# A minibinder for an FHA domain-containing protein from Nocardioides

An arginine in a short helix of the target marks one end of the binding site, offering both side chain and backbone for hydrogen bonds. Beside it runs a loop of small residues, and farther along lie aspartates and a strand bearing a valine and a histidine. The target is an FHA domain-containing protein from Nocardioides, possibly a single domain of it, and the binder has 72 residues.

Target sequence: PAAARASIVTPRPPTAEEVSTAFAATPNETVHIADSIAALHADDGTRVPLDRDYVLGRDPRQDPTVVRGVAAPVQVDDGEQLISRIHAYVSVHGDGVTVRDAGSANGTFVAAPGAAAWTRIGPDPTPVPVGHSLRLGLRVYTHVPAEVPDV

Starting binder sequence: SEELERMVKEIEELLPKYLMSEGASKEVYEDLKRRIERALKLARKEGDEKAIKKLKLFGNKFKYFYEVNKNN

In silico complex, binder last:
């Protein structure tokens, strides 16, 4: 008989075409170019604006940086229970974005557009340039630019 | 300009001190707000897009901190 699915399939890194789609995913939010803001574009279509620091996790509200208002929480849905309560820290700088693993049980991963495989990161800050993606559990976020072209 | 660079550097040095404080002093918040507004005015006059982006980020960070903590 077909065996019950005993394993969870981890999403592959986004292709260059999928990254391009993420760049264009809000075509009707007409915004003056000067008002555009870079974001982490989630695989469910939502965007996390990169105008502050974040803590990503299944239930990140208790992280000390969230309690103190230094970072904002991003609650990540986790139907497969692969995401730690406090999973990763996203830091926004004047010249870019870095991510750190917060001691997660299953790891935090990054990939360039079209990469063949994910790269596991550690507790030290890792850059996530525009077009690159990060993954925790089965959830993928792509760094999209401040000035997303309309086609 | 040297003036804009000095203004931005001063704000950059003040931000972590404010974020490390146990309270959200309204006096410090208003001072930071004034400093950022002045620097933004100059940055826009000079067309310094990198400074504008940095100043907006600083403004968002200290405003969020203040809003979370203002009842302390």
């Amino acid at each position: 008989p077909a065996a019950a699915r005993a394993s969870i399939v981890t999403p592959r890194p986004p292709t260059a075409e999928e990254v391009s789609t993420a760049f264009a995913a809000t075509p009707n939010e007409t915004v003056h170019i000067a008002d555009s803001i870079a974001a982490l574009h989630a695989d469910d279509g939502t965007r996390v604006p990169l105008d502050r620091d974040y803590v990503l996790g299944r239930d990140p509200r208790q992280d000390p940086t969230v309690v103190r208002g230094v970072a904002a929480p991003v609650q990540v849905d986790d139907g497969e229970q692969l995401i730690s309560r406090i999973h990763a820290y996203v830091s926004v700088h004047g010249d870019g974005v870095t991510v750190r693993d917060a001691g997660s049980a299953n790891g935090t991963f990054v990939a360039a557009p079209g990469a063949a495989a994910w790269t596991r990161i550690g507790p030290d800050p890792t850059p996530v340039p525009v077009g690159h993606s990060l993954r925790l559990g089965l959830r993928v976020y792509t760094h999209v630019p401040a000035e997303v072209p309309d086609v | 300009s040297e003036e804009l660079e000095r203004m931005v550097k001063e704000i950059e040095e003040l931000l972590p001190k404010y974020l490390m404080s146990e309270g959200a002093s309204k006096e410090v918040y208003e001072d930071l707000k004034r400093r950022i507004e002045r620097a933004l005015k100059l940055a826009r006059k000079e067309g310094d897009e990198k400074a504008i982006k940095k100043l907006k980020l600083f403004g968002n960070k200290f405003k969020y901190f203040y809003e979370v903590n203002k009842n302390n």

The starting binder meets the site mainly through helix 3, with L19 reaching in from helix 1. Each trial mutates the parent, meaning the best design so far, and is compared with it. All structures and effects here come from computation, and none from experiment.

## Helices 1 and 3 along the site

Trial 1 changes L to P at position 19, K to T at 53 and L to N at 57. It seems that this variant binds far less strongly than the parent, and no reliable pose is predicted. In the parent, the backbone of L19 hydrogen-bonds to target R68, L57 rests on target D51, V92 and H93, and K53 has no lasting contact. Proline may distort helix 1, and asparagine is a polar substitute for leucine, but the effects cannot be separated.

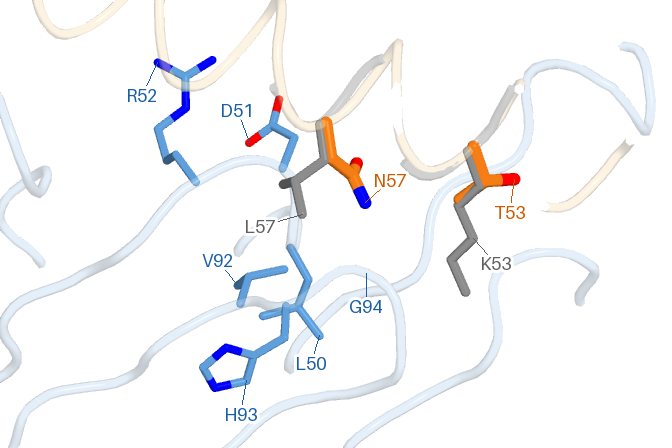
L57N and K53T overlaid on the parent's pose near target D51, V92 and H93, with old side chains gray, new ones orange and target residues blue. Each close-up shows one of several predicted models, with close polar atoms joined by dashes; the discussion ignores those that don't recur across predictions.

Trial 2 changes L to Q at position 19, F to Y at 65 and N to D at 69. Relative to the parent, this makes a poorer predicted binder. Q19 keeps the backbone bond and adds contact with target V70, Y65 spreads from V70 onto R68 and G69, and binder N72 gains a bond to the target's V67 backbone. However, D69 only grazes R68, whose backbone N69 had bonded. Aspartate lacks the amide hydrogen-bond donor, a loss that may outweigh the gains.

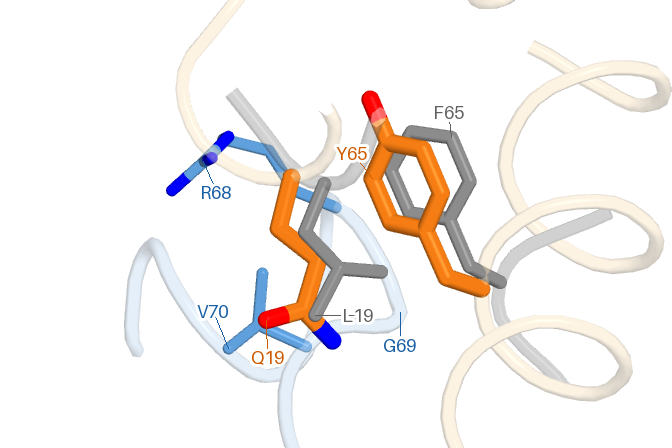
F65Y and L19Q beside target R68, G69 and V70.

Trial 3 changes L to V at position 57, Y to M at 64 and V to T at 68. Following these mutations, predicted binding is reduced. The shorter V57 reaches only target V92. Where Y64 lay on target R52, G69 and A72, M64 lies on R52, V70 and A71. T68 still meets target G69, and binder N60 gains a bond to the target's D51 backbone. Poorer packing at 57 or 64 is a plausible cause.

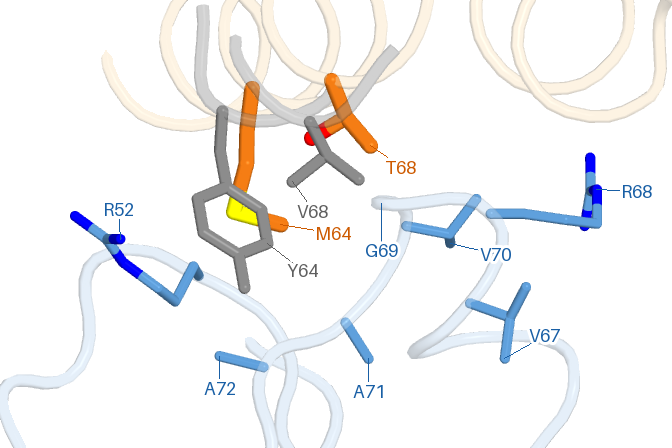
Y64M and V68T near target R52, G69, V70 and A72.

Trial 4 changes L to I at position 19 and Y to H at 64. In this variant, the modelled interaction is weakened. I19 retains the backbone bond to target R68, whereas H64 keeps only G69 of the tyrosine's partners. The smaller, more polar ring probably covers the loop less well.

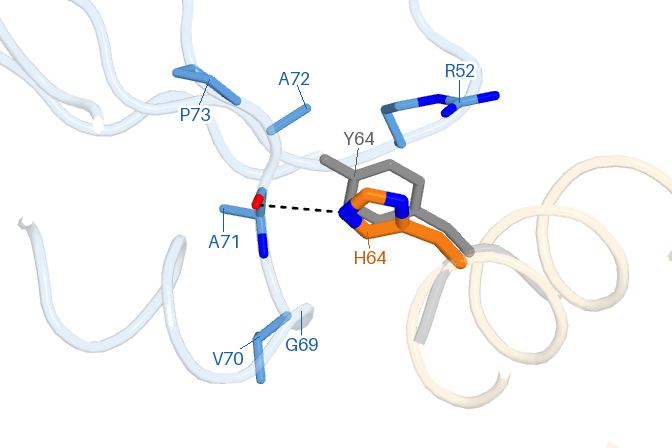
Y64H near target R52, G69 and A72.

Trial 5 changes L to A at position 19, F to N at 65 and V to I at 68. The variant is predicted to bind less strongly than the parent. A19 loses the bond to target R68 and just brushes V70. N65 trades packing on V70 for a bond to the R68 backbone, I68 stays on target G69, and binder K61 gains contact with target R52. The new hydrogen bond may not repay the loss of the old one and of the ring's nonpolar cover.

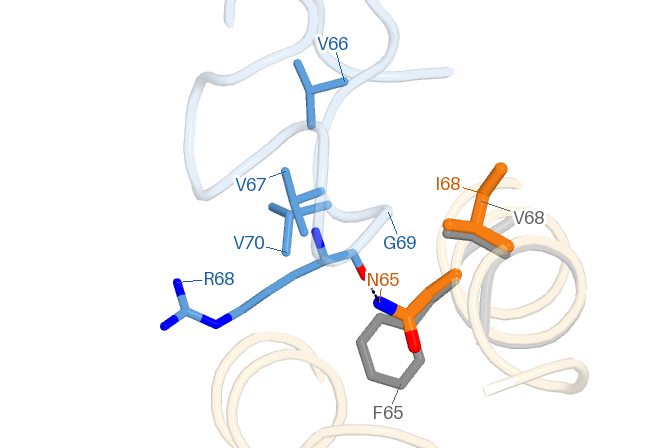
F65N and V68I beside target R68, G69 and V70.

Trial 6 changes K to W at position 61 and N to H at 69. Relative to the parent, this makes a much poorer predicted binder, with no dependable pose. In the parent, K61 forms a salt bridge with target D53 and bonds to the V92 backbone, while N69 bonds to the R68 backbone. Tryptophan cannot supply the charge, and histidine may not match the amide's geometry, so either could be responsible.

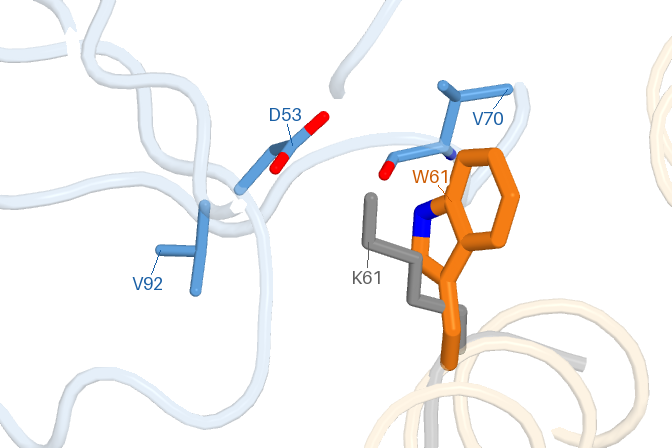
K61W overlaid on the parent's pose near target D53, V70 and V92.

## Behind and beside the binding face

Trial 7 changes L to I at position 32, in helix 2. Following this mutation, predicted binding is enhanced, and the variant becomes the parent. Neither side chain has steady contact with the target, but binder L19 now rests on target V70. The branched isoleucine may adjust how the helices sit together, an indirect effect that the contacts cannot establish.

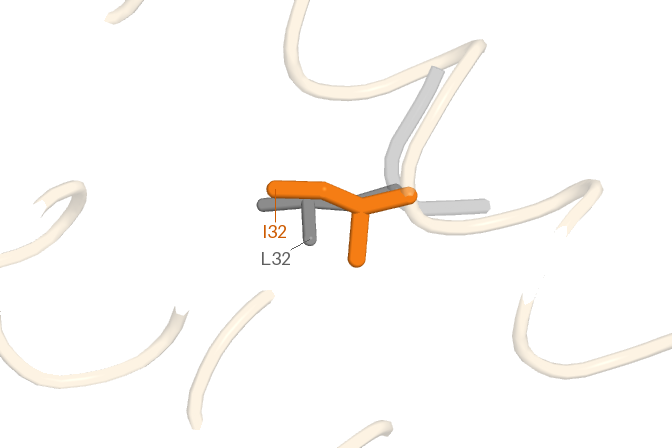
L32I, with no target residue near enough to be drawn.

Trial 8 changes K to R at position 53. In this variant, the predicted interaction is preserved, and the parent stays. The lysine has no regular partner, and the arginine merely skims target S36 and A146. Keeping the charge at this peripheral position appears to change little.

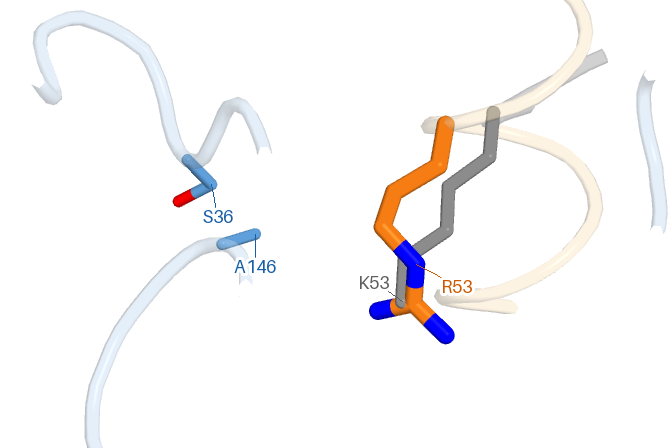
K53R near target S36 and A146.

## The end of helix 3 and its neighbors

Trial 9 changes F to Y at position 65, V to L at 68 and N to V at 69. The variant is expected to bind far less strongly than the parent, and its placement is uncertain. The parent's F65 lies on target R68 and V70, its V68 on G69, and its N69 bonds to the R68 backbone. A valine side chain cannot make that bond.

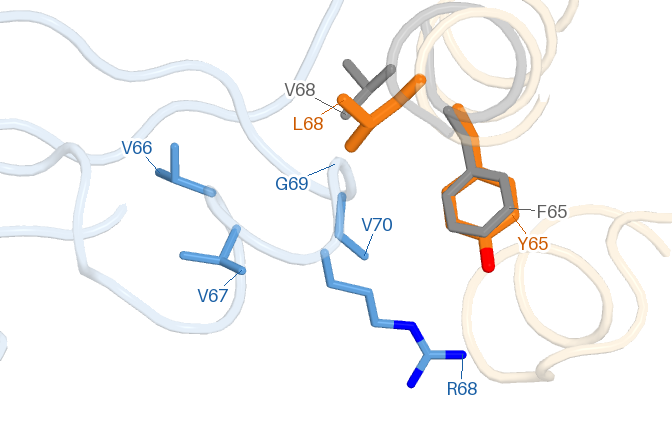
V68L and F65Y near target R68, G69 and V70.

Trial 10 changes F to Y at position 65 and N to V at 69. Relative to the parent, this pair makes a far poorer predicted binder, again without a trustworthy pose, so the leucine of trial 9 is not needed for such a drop. Y65 could sit on the target in trial 2, which casts suspicion on V69, although neither is tested alone.

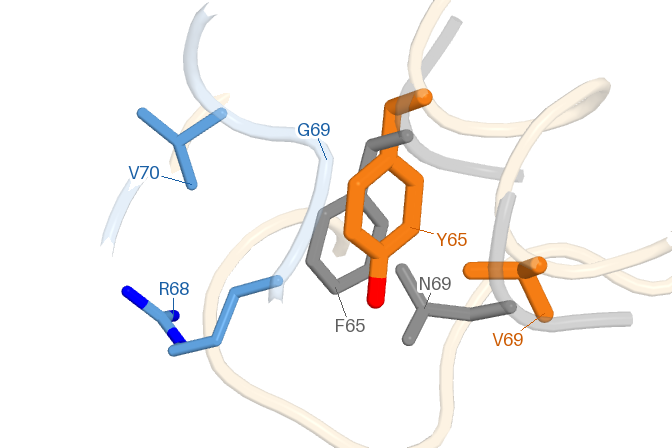
F65Y and N69V near target R68, G69 and V70.

Trial 11 changes L to N at position 57, N to R at 60 and Y to I at 64. Following these mutations, predicted binding is sharply reduced, and no convincing pose emerges. Arginine might seem suited to target D51, which N60 touches. Any benefit could be masked, however, by removing both the leucine over target V92 and H93 and the ring over G69 and A72.

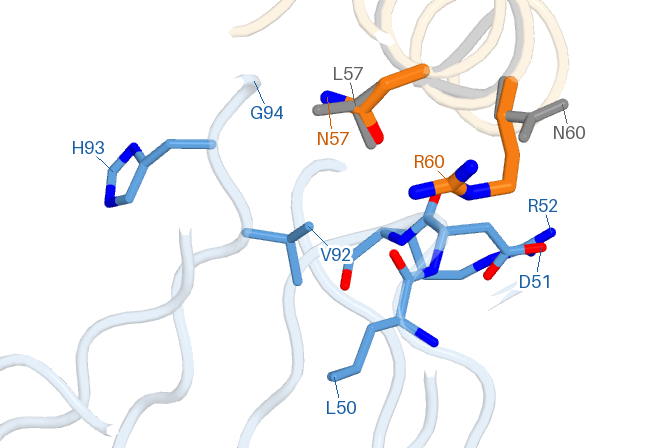
L57N and N60R overlaid on the parent's pose near target D51, V92 and H93.

Trial 12 changes V to K at position 68. In this variant, the modelled interaction is maintained, and the parent is kept. Both side chains lie against target G69, suggesting that lysine's hydrocarbon stem can stand in for valine.

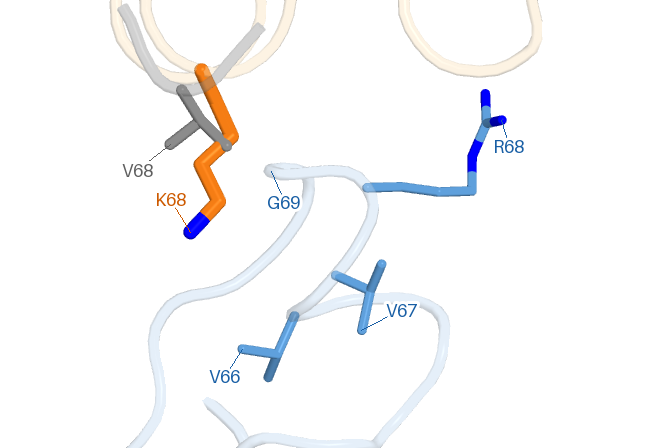
V68K beside target R68 and G69.

Trial 13 changes Y to W at position 64. It seems from the prediction that this variant binds far less strongly than the parent. W64 keeps target G69 but loses A72. Being aromatic is evidently not enough, and the larger double ring probably fits this surface poorly.

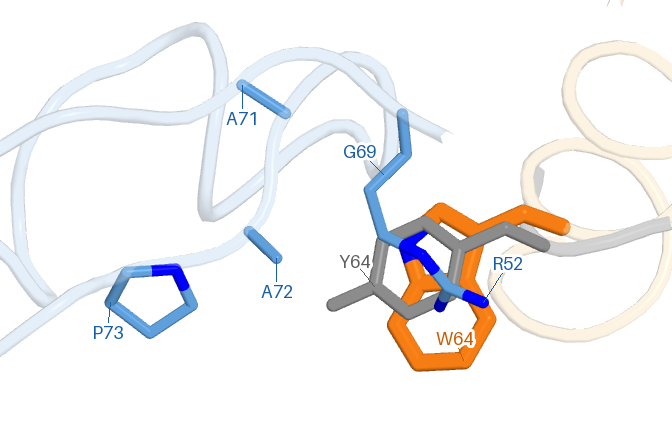
Y64W near target R52, G69 and A72.

## Around target D51 and the V92 strand

Trial 14 changes N to H at position 60, F to L at 62 and N to Q at 72. Relative to the parent, this makes a better predicted binder, and all three are carried forward. H60 lies on target D51 as N60 did, positions 62 and 72 have no steady target contact before or after, and binder L19 leaves target V70. A histidine ring may suit the aspartate, but the contacts do not explain the gain or single out a mutation.

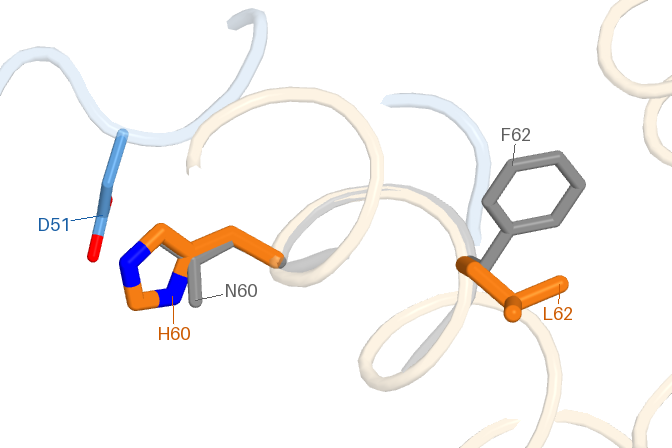
N60H and F62L, with target D51.

Trial 15 changes K to R at position 53 in the new parent. Following this mutation, predicted binding is essentially unaltered, and it is not kept. The lysine lacks a steady contact and the arginine only grazes target G94, again suggesting a peripheral position.

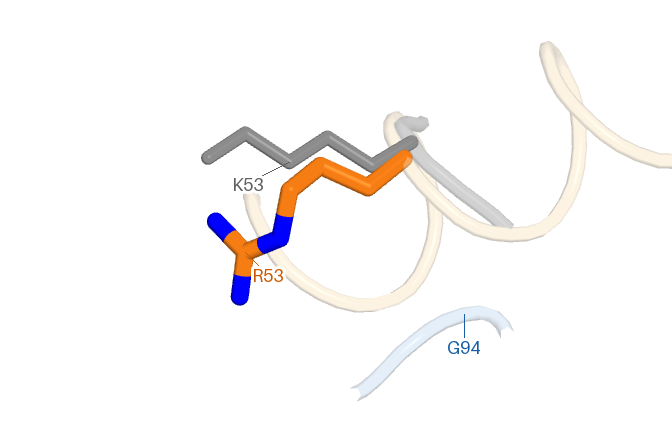
K53R near target G94.

Trial 16 changes P to A at position 16 and K to L at 54. In this variant, the predicted interaction is strengthened, and it becomes the parent. Position 16 has no steady target contact either way, and L54 touches target G94 more lightly than K54 did. The contacts leave the gain unexplained, though alanine and leucine both favor helices and may steady the fold.

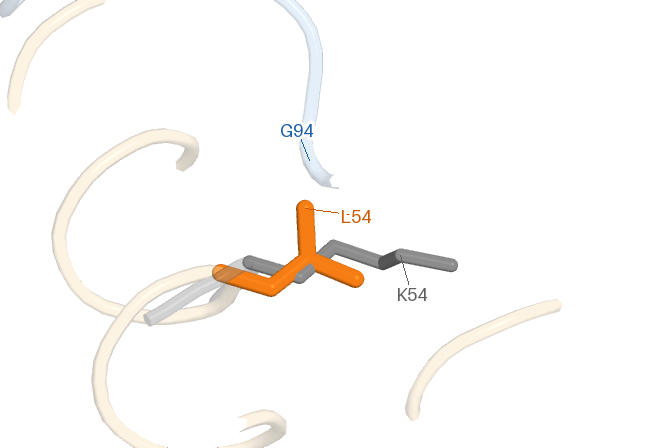
K54L near target G94.

Trial 17 changes L to I at position 57 and V to K at 68. The variant is predicted to bind far less strongly than the parent. I57 keeps target V92 but loses D51 and H93, while K68 stays on target G69 and binder L54 settles onto G94. Since K68 was neutral in an earlier parent, isoleucine is the likelier cause. Like the valine of trial 3, it branches near the backbone and may lack leucine's shape for this patch.

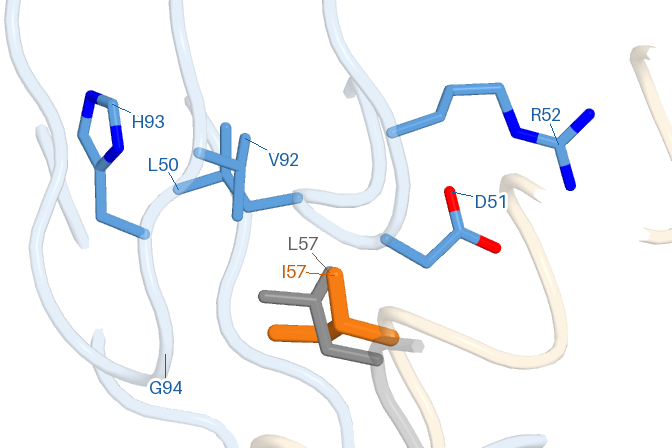
L57I near target D51, V92 and H93.

## What the target wants

The best design comes from trial 16 and carries P16A, L32I, K54L, N60H, F62L and N72Q. It has a confidently modelled interface and is predicted to bind far better than the starting design.

Final binder sequence: SEELERMVKEIEELLAKYLMSEGASKEVYEDIKRRIERALKLARKEGDEKAIKLLKLFGHKLKYFYEVNKNQ

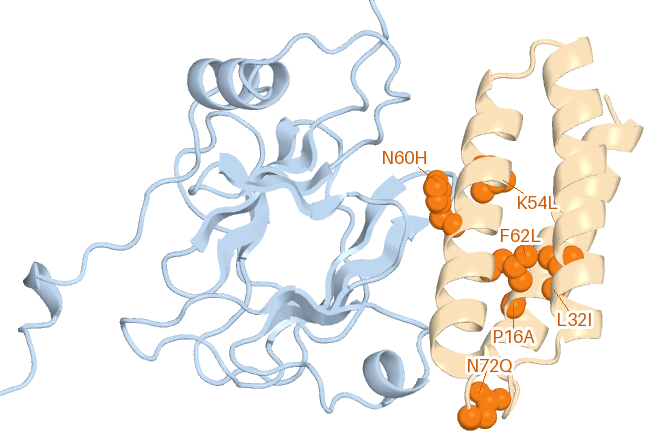
The final complex, with the target pale blue, the binder pale orange and side chains that differ from the start as orange spheres.

The predictions favor keeping the core of the helix 3 face, with the gains coming mostly from positions around or behind it. Binder position 57 prefers leucine across target D51, V92 and H93, and position 64 prefers tyrosine over R52, G69 and A72. Phenylalanine at 65 covers target V70, and histidine at 60 rests on D51. Binder position 68 accepts valine or lysine, and 53 lysine or arginine.

The final model's polar anchors are binder K61, bonding to target D53 and the V92 backbone, and binder N69 and the L19 backbone, both bonding to target R68. Binder K56 also forms a salt bridge with target D35.

The predictions argue most directly against tryptophan at 64. They also disfavor valine, isoleucine or asparagine at 57 and replacing L19, K61, F65 or N69, though that evidence comes from combined mutations.